Side-chain replacements in a nanobody against a stress responsive A/B barrel domain

Target, the stress responsive A/B barrel domain from Cyclonatronum: MKQSMILHSVYFYFKTDTPEEIFEQQRERIFELNNQLSVVQLTFAGPPAGIERDVVDNSYGMSLHMLFQDEADLNTYQQHELHQKFVADFKPYWTSIKVYDTSV

Starting nanobody (VHH): QVQLQESGGGLVQAGGSLRLSCAASGNIGTVSWYGWYRQAPGKEREFVAGIYGEQLKYADSVKGRFTISRDNAKNTVYLQMNSLKPEDTAVYYCAAVDFVRLSSYWGQGTQVTVSS

The two are predicted to dock like this:
Amino acid sequence: MKQSMILHSVYFYFKTDTPEEIFEQQRERIFELNNQLSVVQLTFAGPPAGIERDVVDNSYGMSLHMLFQDEADLNTYQQHELHQKFVADFKPYWTSIKVYDTSV
Amino acid sequence: QVQLQESGGGLVQAGGSLRLSCAASGNIGTVSWYGWYRQAPGKEREFVAGIYGEQLKYADSVKGRFTISRDNAKNTVYLQMNSLKPEDTAVYYCAAVDFVRLSSYWGQGTQVTVSS
Repeated sequence: MKQSMILHSVYFYFKTDTPEEIFEQQRERIFELNNQLSVVQLTFAGPPAGIERDVVDNSYGMSLHMLFQDEADLNTYQQHELHQKFVADFKPYWTSIKVYDTSV
Repeated sequence: QVQLQESGGGLVQAGGSLRLSCAASGNIGTVSWYGWYRQAPGKEREFVAGIYGEQLKYADSVKGRFTISRDNAKNTVYLQMNSLKPEDTAVYYCAAVDFVRLSSYWGQGTQVTVSS
């Protein structure tokens, strides 16, 4: 039986004057979530590439992309205490986030 | 069209080893992620190991005992399973993801039975 996986993509928009070390600290924590949570099957995280075209949004400060087997595993990740601590630690630096969950 | 075919399963005593193979064929040029999953009777399917380029991932229950690898020339992904335990008994499935076509593919599975 085929079952769609989920590519979970999050784009973080940061407050003006966010200290530079926060970006690296957040990226390191994202990969620590990957290392500690078996439901996360693949992770990419980093800043905009900075390609200048009219349709390219370079105004976020960091994105993450994680692969999950299904929605149940995505929910397990989102409810996990390590993820909740990640959000609590870094949310004060964000103005907004955009989340896109792609079926694969 | 991507086809995945697992092989190498069987019956083995606890402490033994098996190597599973997943041969990928068809339109695989943009397939970039491969993984192994397993499902024991009455349980949900669980992730075992994944490979994307040099990025490797293992479930906690298999770290140090199982190794995922890929032979690009043969379009085959392997799962070397050492120090097998009865709780490793399951049907093992190979999976692949094509991030260009946004599709995932699954094999039919191979049975691994570990007797005590």

The site spans target strand residues M5, L7, Q41 to F44, L67 and T102 to V104, helical residues including F31 and N34, and loop residues including Q3, L37, S38, V40 and Q69. The nanobody meets it with all three CDRs and with framework residues Y37, R45, F47, D60 and W106. Numbering runs sequentially along each chain, without an antibody scheme. All structures and binding effects described here come from computation, and none has been measured. Each design is built on and compared with the best so far, called the working design.

The first replacement is A59N in CDR2, where the alanine only grazes target S38. The design ranks higher and becomes the working design. N59 rests against S38, while binder L102 loses its packing on target T102. The longer polar side chain probably reaches a loop serine that a methyl group can hardly cover.

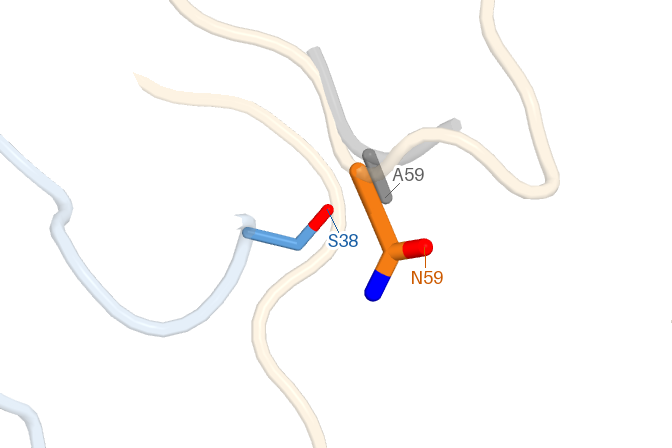
A59N beside target S38, with the old side chain in gray, the new one in orange and target residues in blue. These views use one predicted model apiece and draw its polar contacts as dashes; the description keeps to bonds found in a majority of the models.

N59T exchanges that asparagine, packed on target S38, for threonine. Predicted affinity is lower, so N59 stays. T59 makes only marginal contact with S38, and the backbone hydrogen bond between binder D60 and S38 disappears. Threonine is shorter and branches close to the backbone, which may make it a poor shape for reaching this loop.

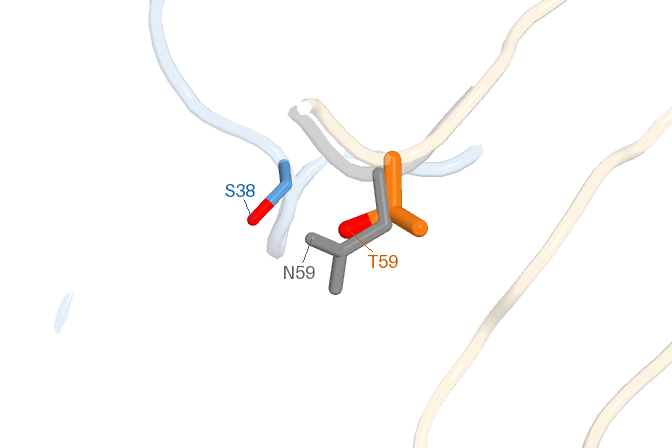
N59T with target S38.

In CDR3, S103I replaces a binder serine that lies just within reach of target V104. This is a better predicted binder, and I103 is carried forward. The isoleucine has no more than the same faint contact, so the contacts do not explain the gain. An effect on the conformation of CDR3 is one possibility.

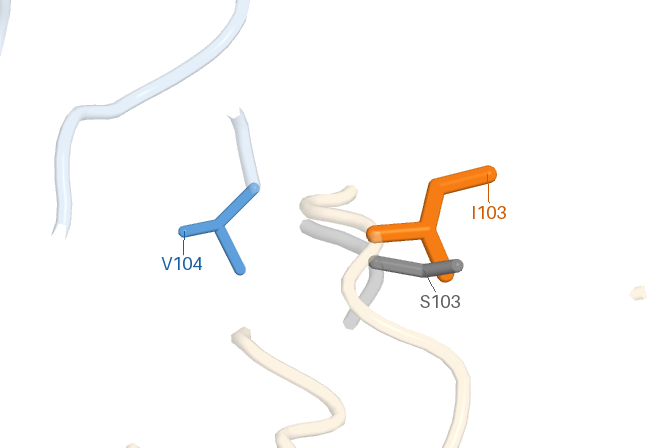
Binder S103I near target V104.

N59H returns to the asparagine that leans on target S38. The modelled interface improves, and H59 joins the working design. Histidine also packs on S38, and binder W33 picks up contact with target Q41. A flat, polar ring may cover the serine more fully than an amide does while remaining comfortable near solvent.

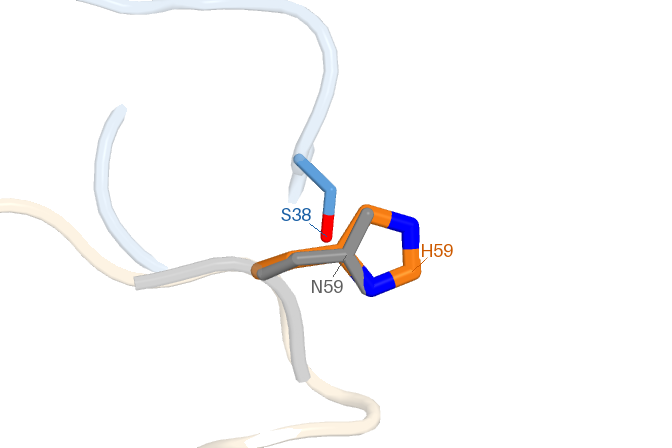
N59H against target S38.

The next design combines W33F in CDR1 with Q55R in CDR2. W33 lies on target M5, Q41, L42 and L67, while Q55 packs on L42 and hydrogen bonds to the backbone of T43. Together the replacements are predicted to boost binding, and both are kept. F33 gives up M5 but holds Q41, L42 and L67. R55 retains the bond to T43 and leaves L42. The smaller ring may sit more easily on this largely nonpolar patch, but the gain cannot be assigned to either replacement alone.

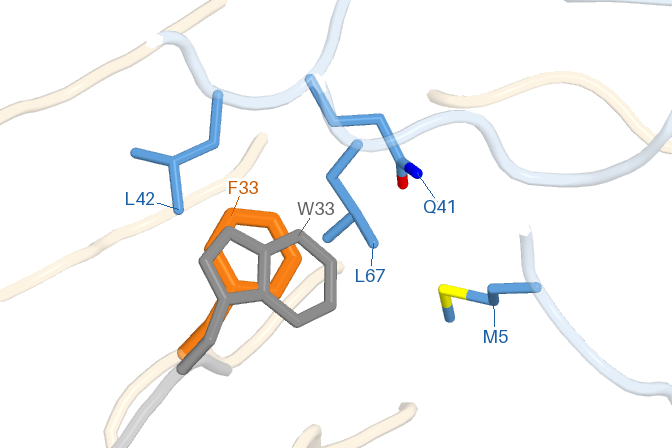
W33F with target M5, Q41, L42 and L67.

S104M alters a CDR3 serine that hydrogen bonds to the backbones of target Q3 and V104 and packs on M5. The design ranks far lower and is set aside. M104 packs on target M5, L67 and V104, but the hydrogen bonds are gone and the pose shifts. Binder F33 loses Q41 and L67, and binder Y37 no longer packs on Q69. Binder R55 now meets target F31 and forms a salt bridge with E28, close to the like charge of R27. The added nonpolar contact apparently cannot make up for the lost hydroxyl and the disturbed fit.

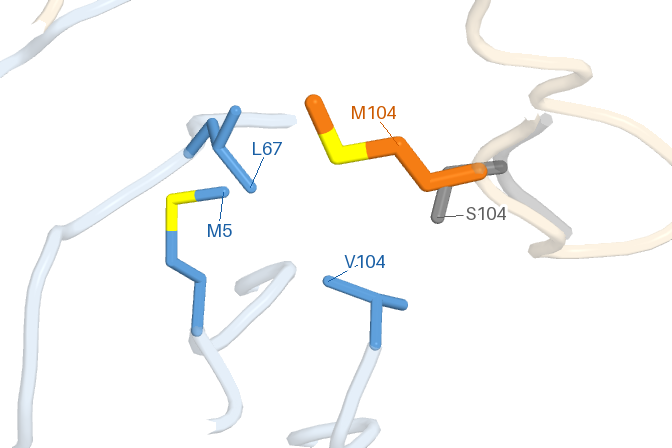
S104M with target M5, L67 and V104, the old binder laid onto the new pose.

K57R in CDR2 comes together with I103L in CDR3. K57 hydrogen bonds to the backbones of target N34, L37 and V40 and packs on Q41, whereas I103 merely brushes target V104. Predicted affinity is much lower, and neither is adopted. R57 keeps those backbone bonds but packs on N34 in place of Q41, and L103 remains at the margin. The broad guanidinium group may fit less well where lysine's compact tip sits, although the leucine could also be responsible.

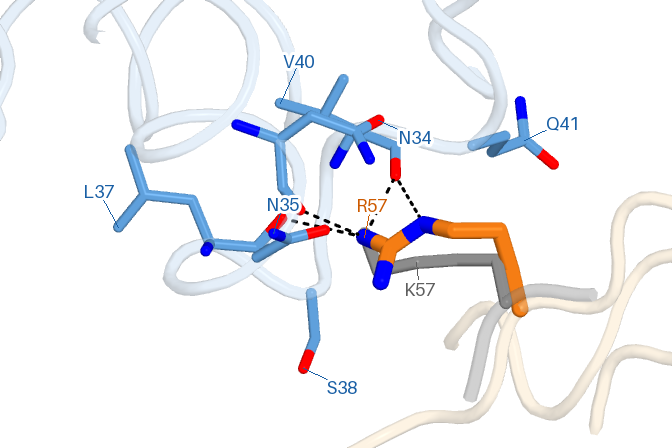
K57R among target N34, N35, L37, S38, V40 and Q41.

Y52M replaces the CDR2 tyrosine that lies across target L42 and F44. The modelled interface deteriorates sharply, and the tyrosine is retained. M52 still touches both residues. Elsewhere binder V97 gains target V104, but binder F33 loses Q41 and binder S104 loses its packing on M5. A flexible chain probably offers less support than a broad, rigid ring, even with the same partners.

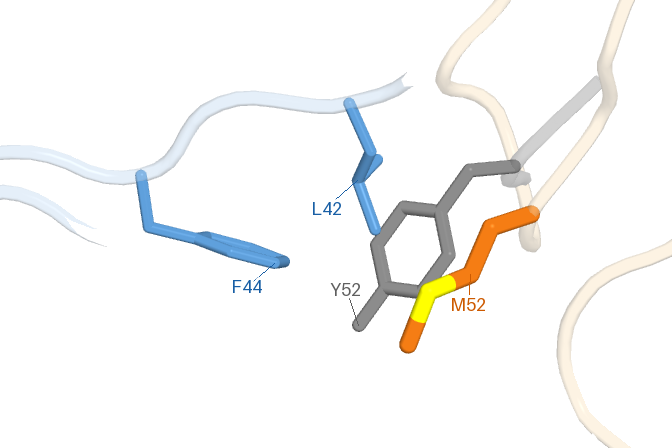
Y52M with target L42 and F44.

F33K puts lysine in place of the ring that contacts target Q41, L42 and L67. The result is a far poorer predicted binder, and F33 stays. No reliable pose emerges, so there are no new contacts to read. A likely cause is that a charged group is costly to bury against the target's leucines, on top of the loss of aromatic packing.

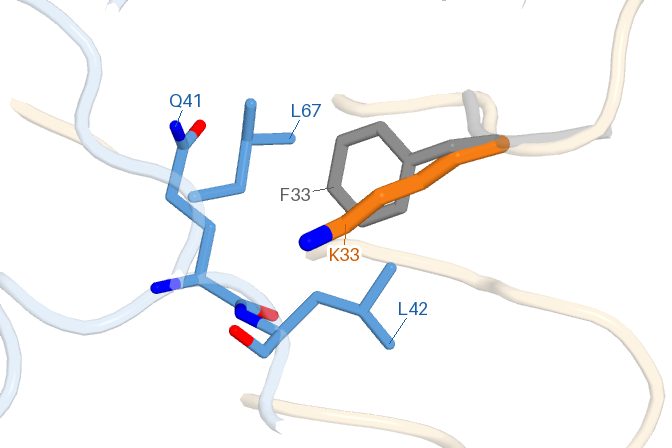
F33K with target Q41, L42 and L67, the variant laid onto the earlier design's pose.

L102H changes a CDR3 leucine that now only skims target T102, S103 and V104. The ranking is about the same, and the working design keeps leucine. H102 is equally peripheral. Binder Q1 gains a hydrogen bond to target K2, and binder V97 and F99 gain packing on target V104, with no clear net benefit. The position seems too loosely engaged for this change in polarity to matter.

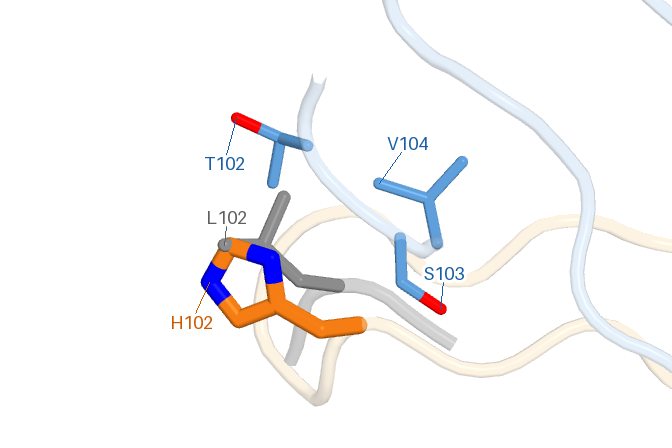
Binder L102H near target T102, S103 and V104.

R55K substitutes lysine for the arginine that hydrogen bonds to the backbone of target T43. Predicted affinity is essentially unchanged, and R55 remains. K55 lacks that bond and lies against target F44. Either the bond is worth little, or contact with the ring compensates for it.

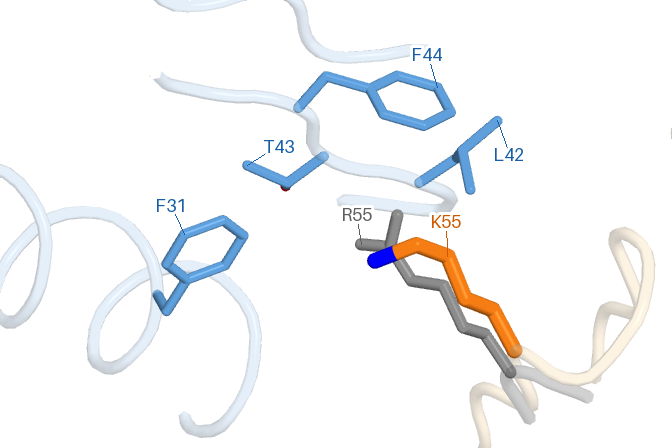
R55K with target F31, L42, T43 and F44.

Y52I and Y58T are made together in CDR2. Y52 covers target L42 and F44, while Y58 has no consistent contact with the target. The pair is predicted to diminish binding greatly and is dropped. I52 reaches L42 but not F44, T58 stays out of the interface, and binder F33 and K57 both lose their packing on Q41. Removal of the ring at 52 is the likelier cause, given the methionine result, but Y58 could matter to the nanobody's own structure.

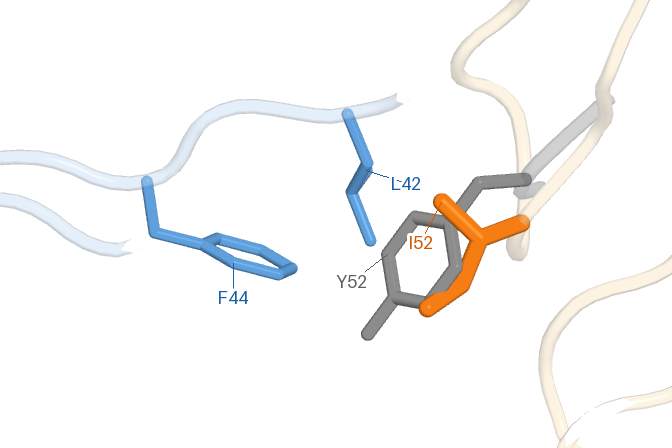
Y52I with target L42 and F44.

K57L takes the lysine that bonds to the backbones of target N34, L37 and V40, and packs on Q41, to leucine. This design ranks much lower, leaving K57 in place. The complex cannot be modelled with confidence. Leucine has neither a charge nor a side-chain hydrogen bond donor, so it presumably leaves the target's backbone carbonyls without a partner.

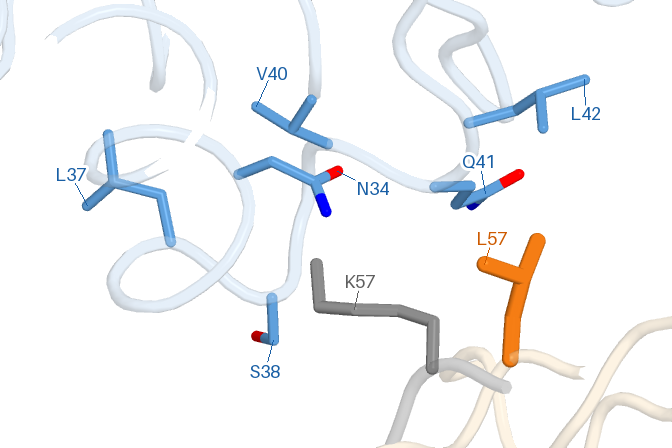
K57L among target N34, L37, S38, V40, Q41 and L42.

S104A removes the hydroxyl from the binder serine that bonds to the backbones of target Q3 and V104 and rests on M5. Predicted affinity is far lower, and serine is kept. A104 still packs on M5 but makes neither hydrogen bond. Binder L102 gains packing on target V104, while binder F99 loses L7. Alanine adds no bulk, so this result points to the hydroxyl itself and suggests that crowding was not methionine's only problem.

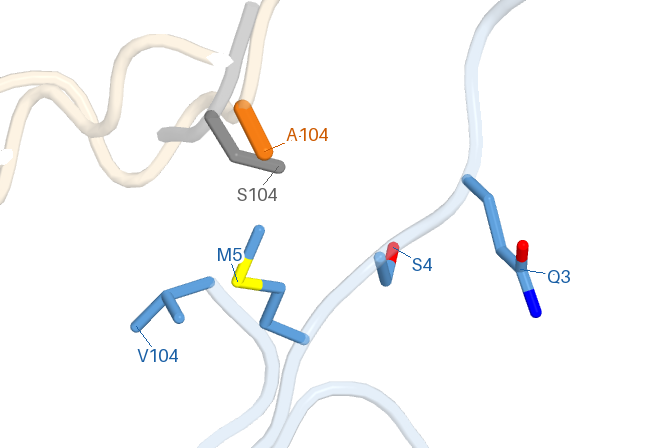
Binder S104A with target Q3, S4, M5 and V104.

R55I places a branched, nonpolar side chain where arginine bonds to the backbone of target T43. The design ranks about level with the working design, which stays as it is. I55 packs on target L42 and F44 without the bond, and binder L102 gains packing on target V104. Since arginine, lysine and isoleucine fare alike, a positive charge appears unnecessary here, and packing may stand in for the hydrogen bond.

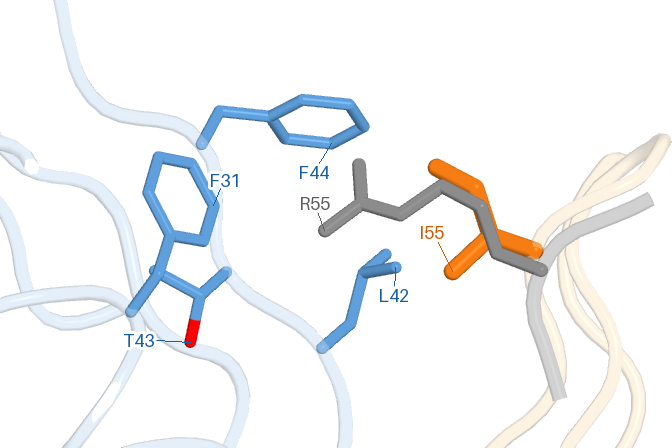
R55I with target F31, L42, T43 and F44.

I103F enlarges the binder isoleucine that sits at the fringe of target V104. The modelled interface neither improves nor deteriorates appreciably, so I103 is retained. F103 makes only glancing contact with target K2 and V104. There seems to be room for a ring here, but little for it to pack against.

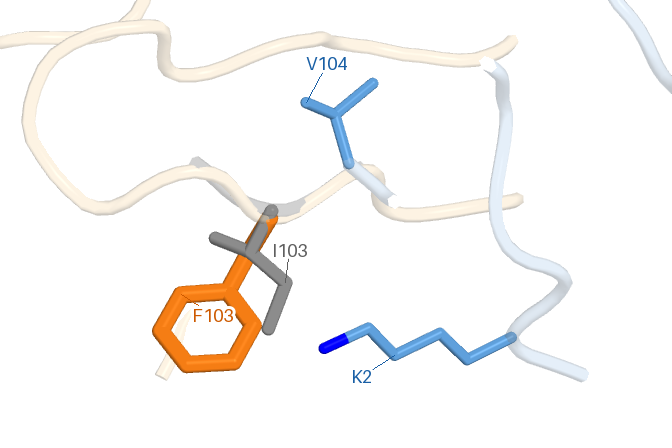
Binder I103F near target K2 and V104.

S104V introduces valine for the binder serine, whose partners are the backbones of target Q3 and V104 and the side chain of M5. It is a much poorer predicted binder and is not carried forward. The valine keeps contact with M5 but forms no such hydrogen bonds. Binder R45 also loses its packing on Q69, and binder F99 loses L7. Small, branched and long nonpolar side chains all do badly at this position, and the missing hydroxyl is the simplest shared explanation.

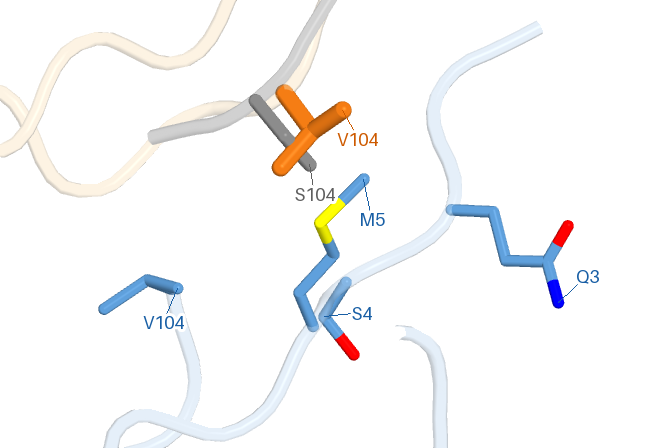
Binder S104V with target Q3, S4, M5 and V104.

The best design overall carries W33F, Q55R, A59H and S103I. It ranks far higher than the starting nanobody, and its interface is predicted with confidence.

Final nanobody: QVQLQESGGGLVQAGGSLRLSCAASGNIGTVSFYGWYRQAPGKEREFVAGIYGERLKYHDSVKGRFTISRDNAKNTVYLQMNSLKPEDTAVYYCAAVDFVRLISYWGQGTQVTVSS

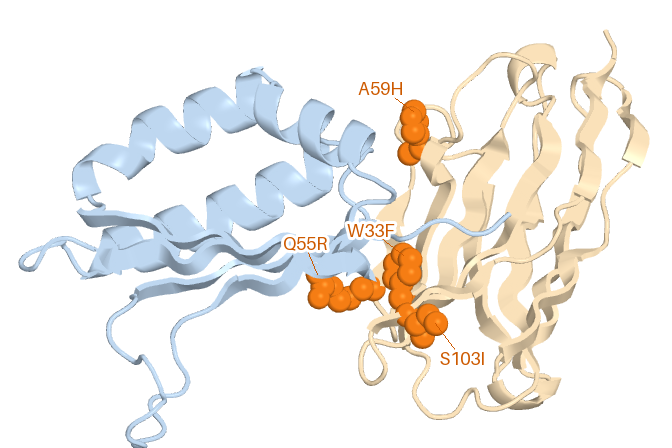
The whole final complex, with the target in pale blue, the binder in pale orange and the side chains that differ from the start as orange spheres.

The predictions favor a binder that covers the target's nonpolar strand surface with rings and pairs exposed target backbone with well-placed donors. On the binder, that means an aromatic residue at 33, here phenylalanine, over target Q41, L42 and L67, and tyrosine at 52 over L42 and F44. It also means lysine at 57 for the backbones of target N34, L37 and V40, and serine at 104 for those of target Q3 and V104. Histidine is the best of the residues tried at 59, against target S38.

Binder V97, F99 and W106 extend the packing over target M5, L7, L42 and L67, while framework Y37, R45, F47 and D60 engage target Q3, S38, Q41 and Q69. These positions are never varied, so their preferences remain untested. There is more freedom at the edges: binder 55 accepts arginine, lysine or isoleucine, 102 accepts leucine or histidine, and 103 does better with isoleucine than serine and about equally well with phenylalanine.

The predictions argue against lysine at binder 33, an aliphatic chain at 52, leucine at 57, threonine at 59 and nonpolar residues at 104. Arginine at 57 also calls for caution, although it is only tested alongside another replacement.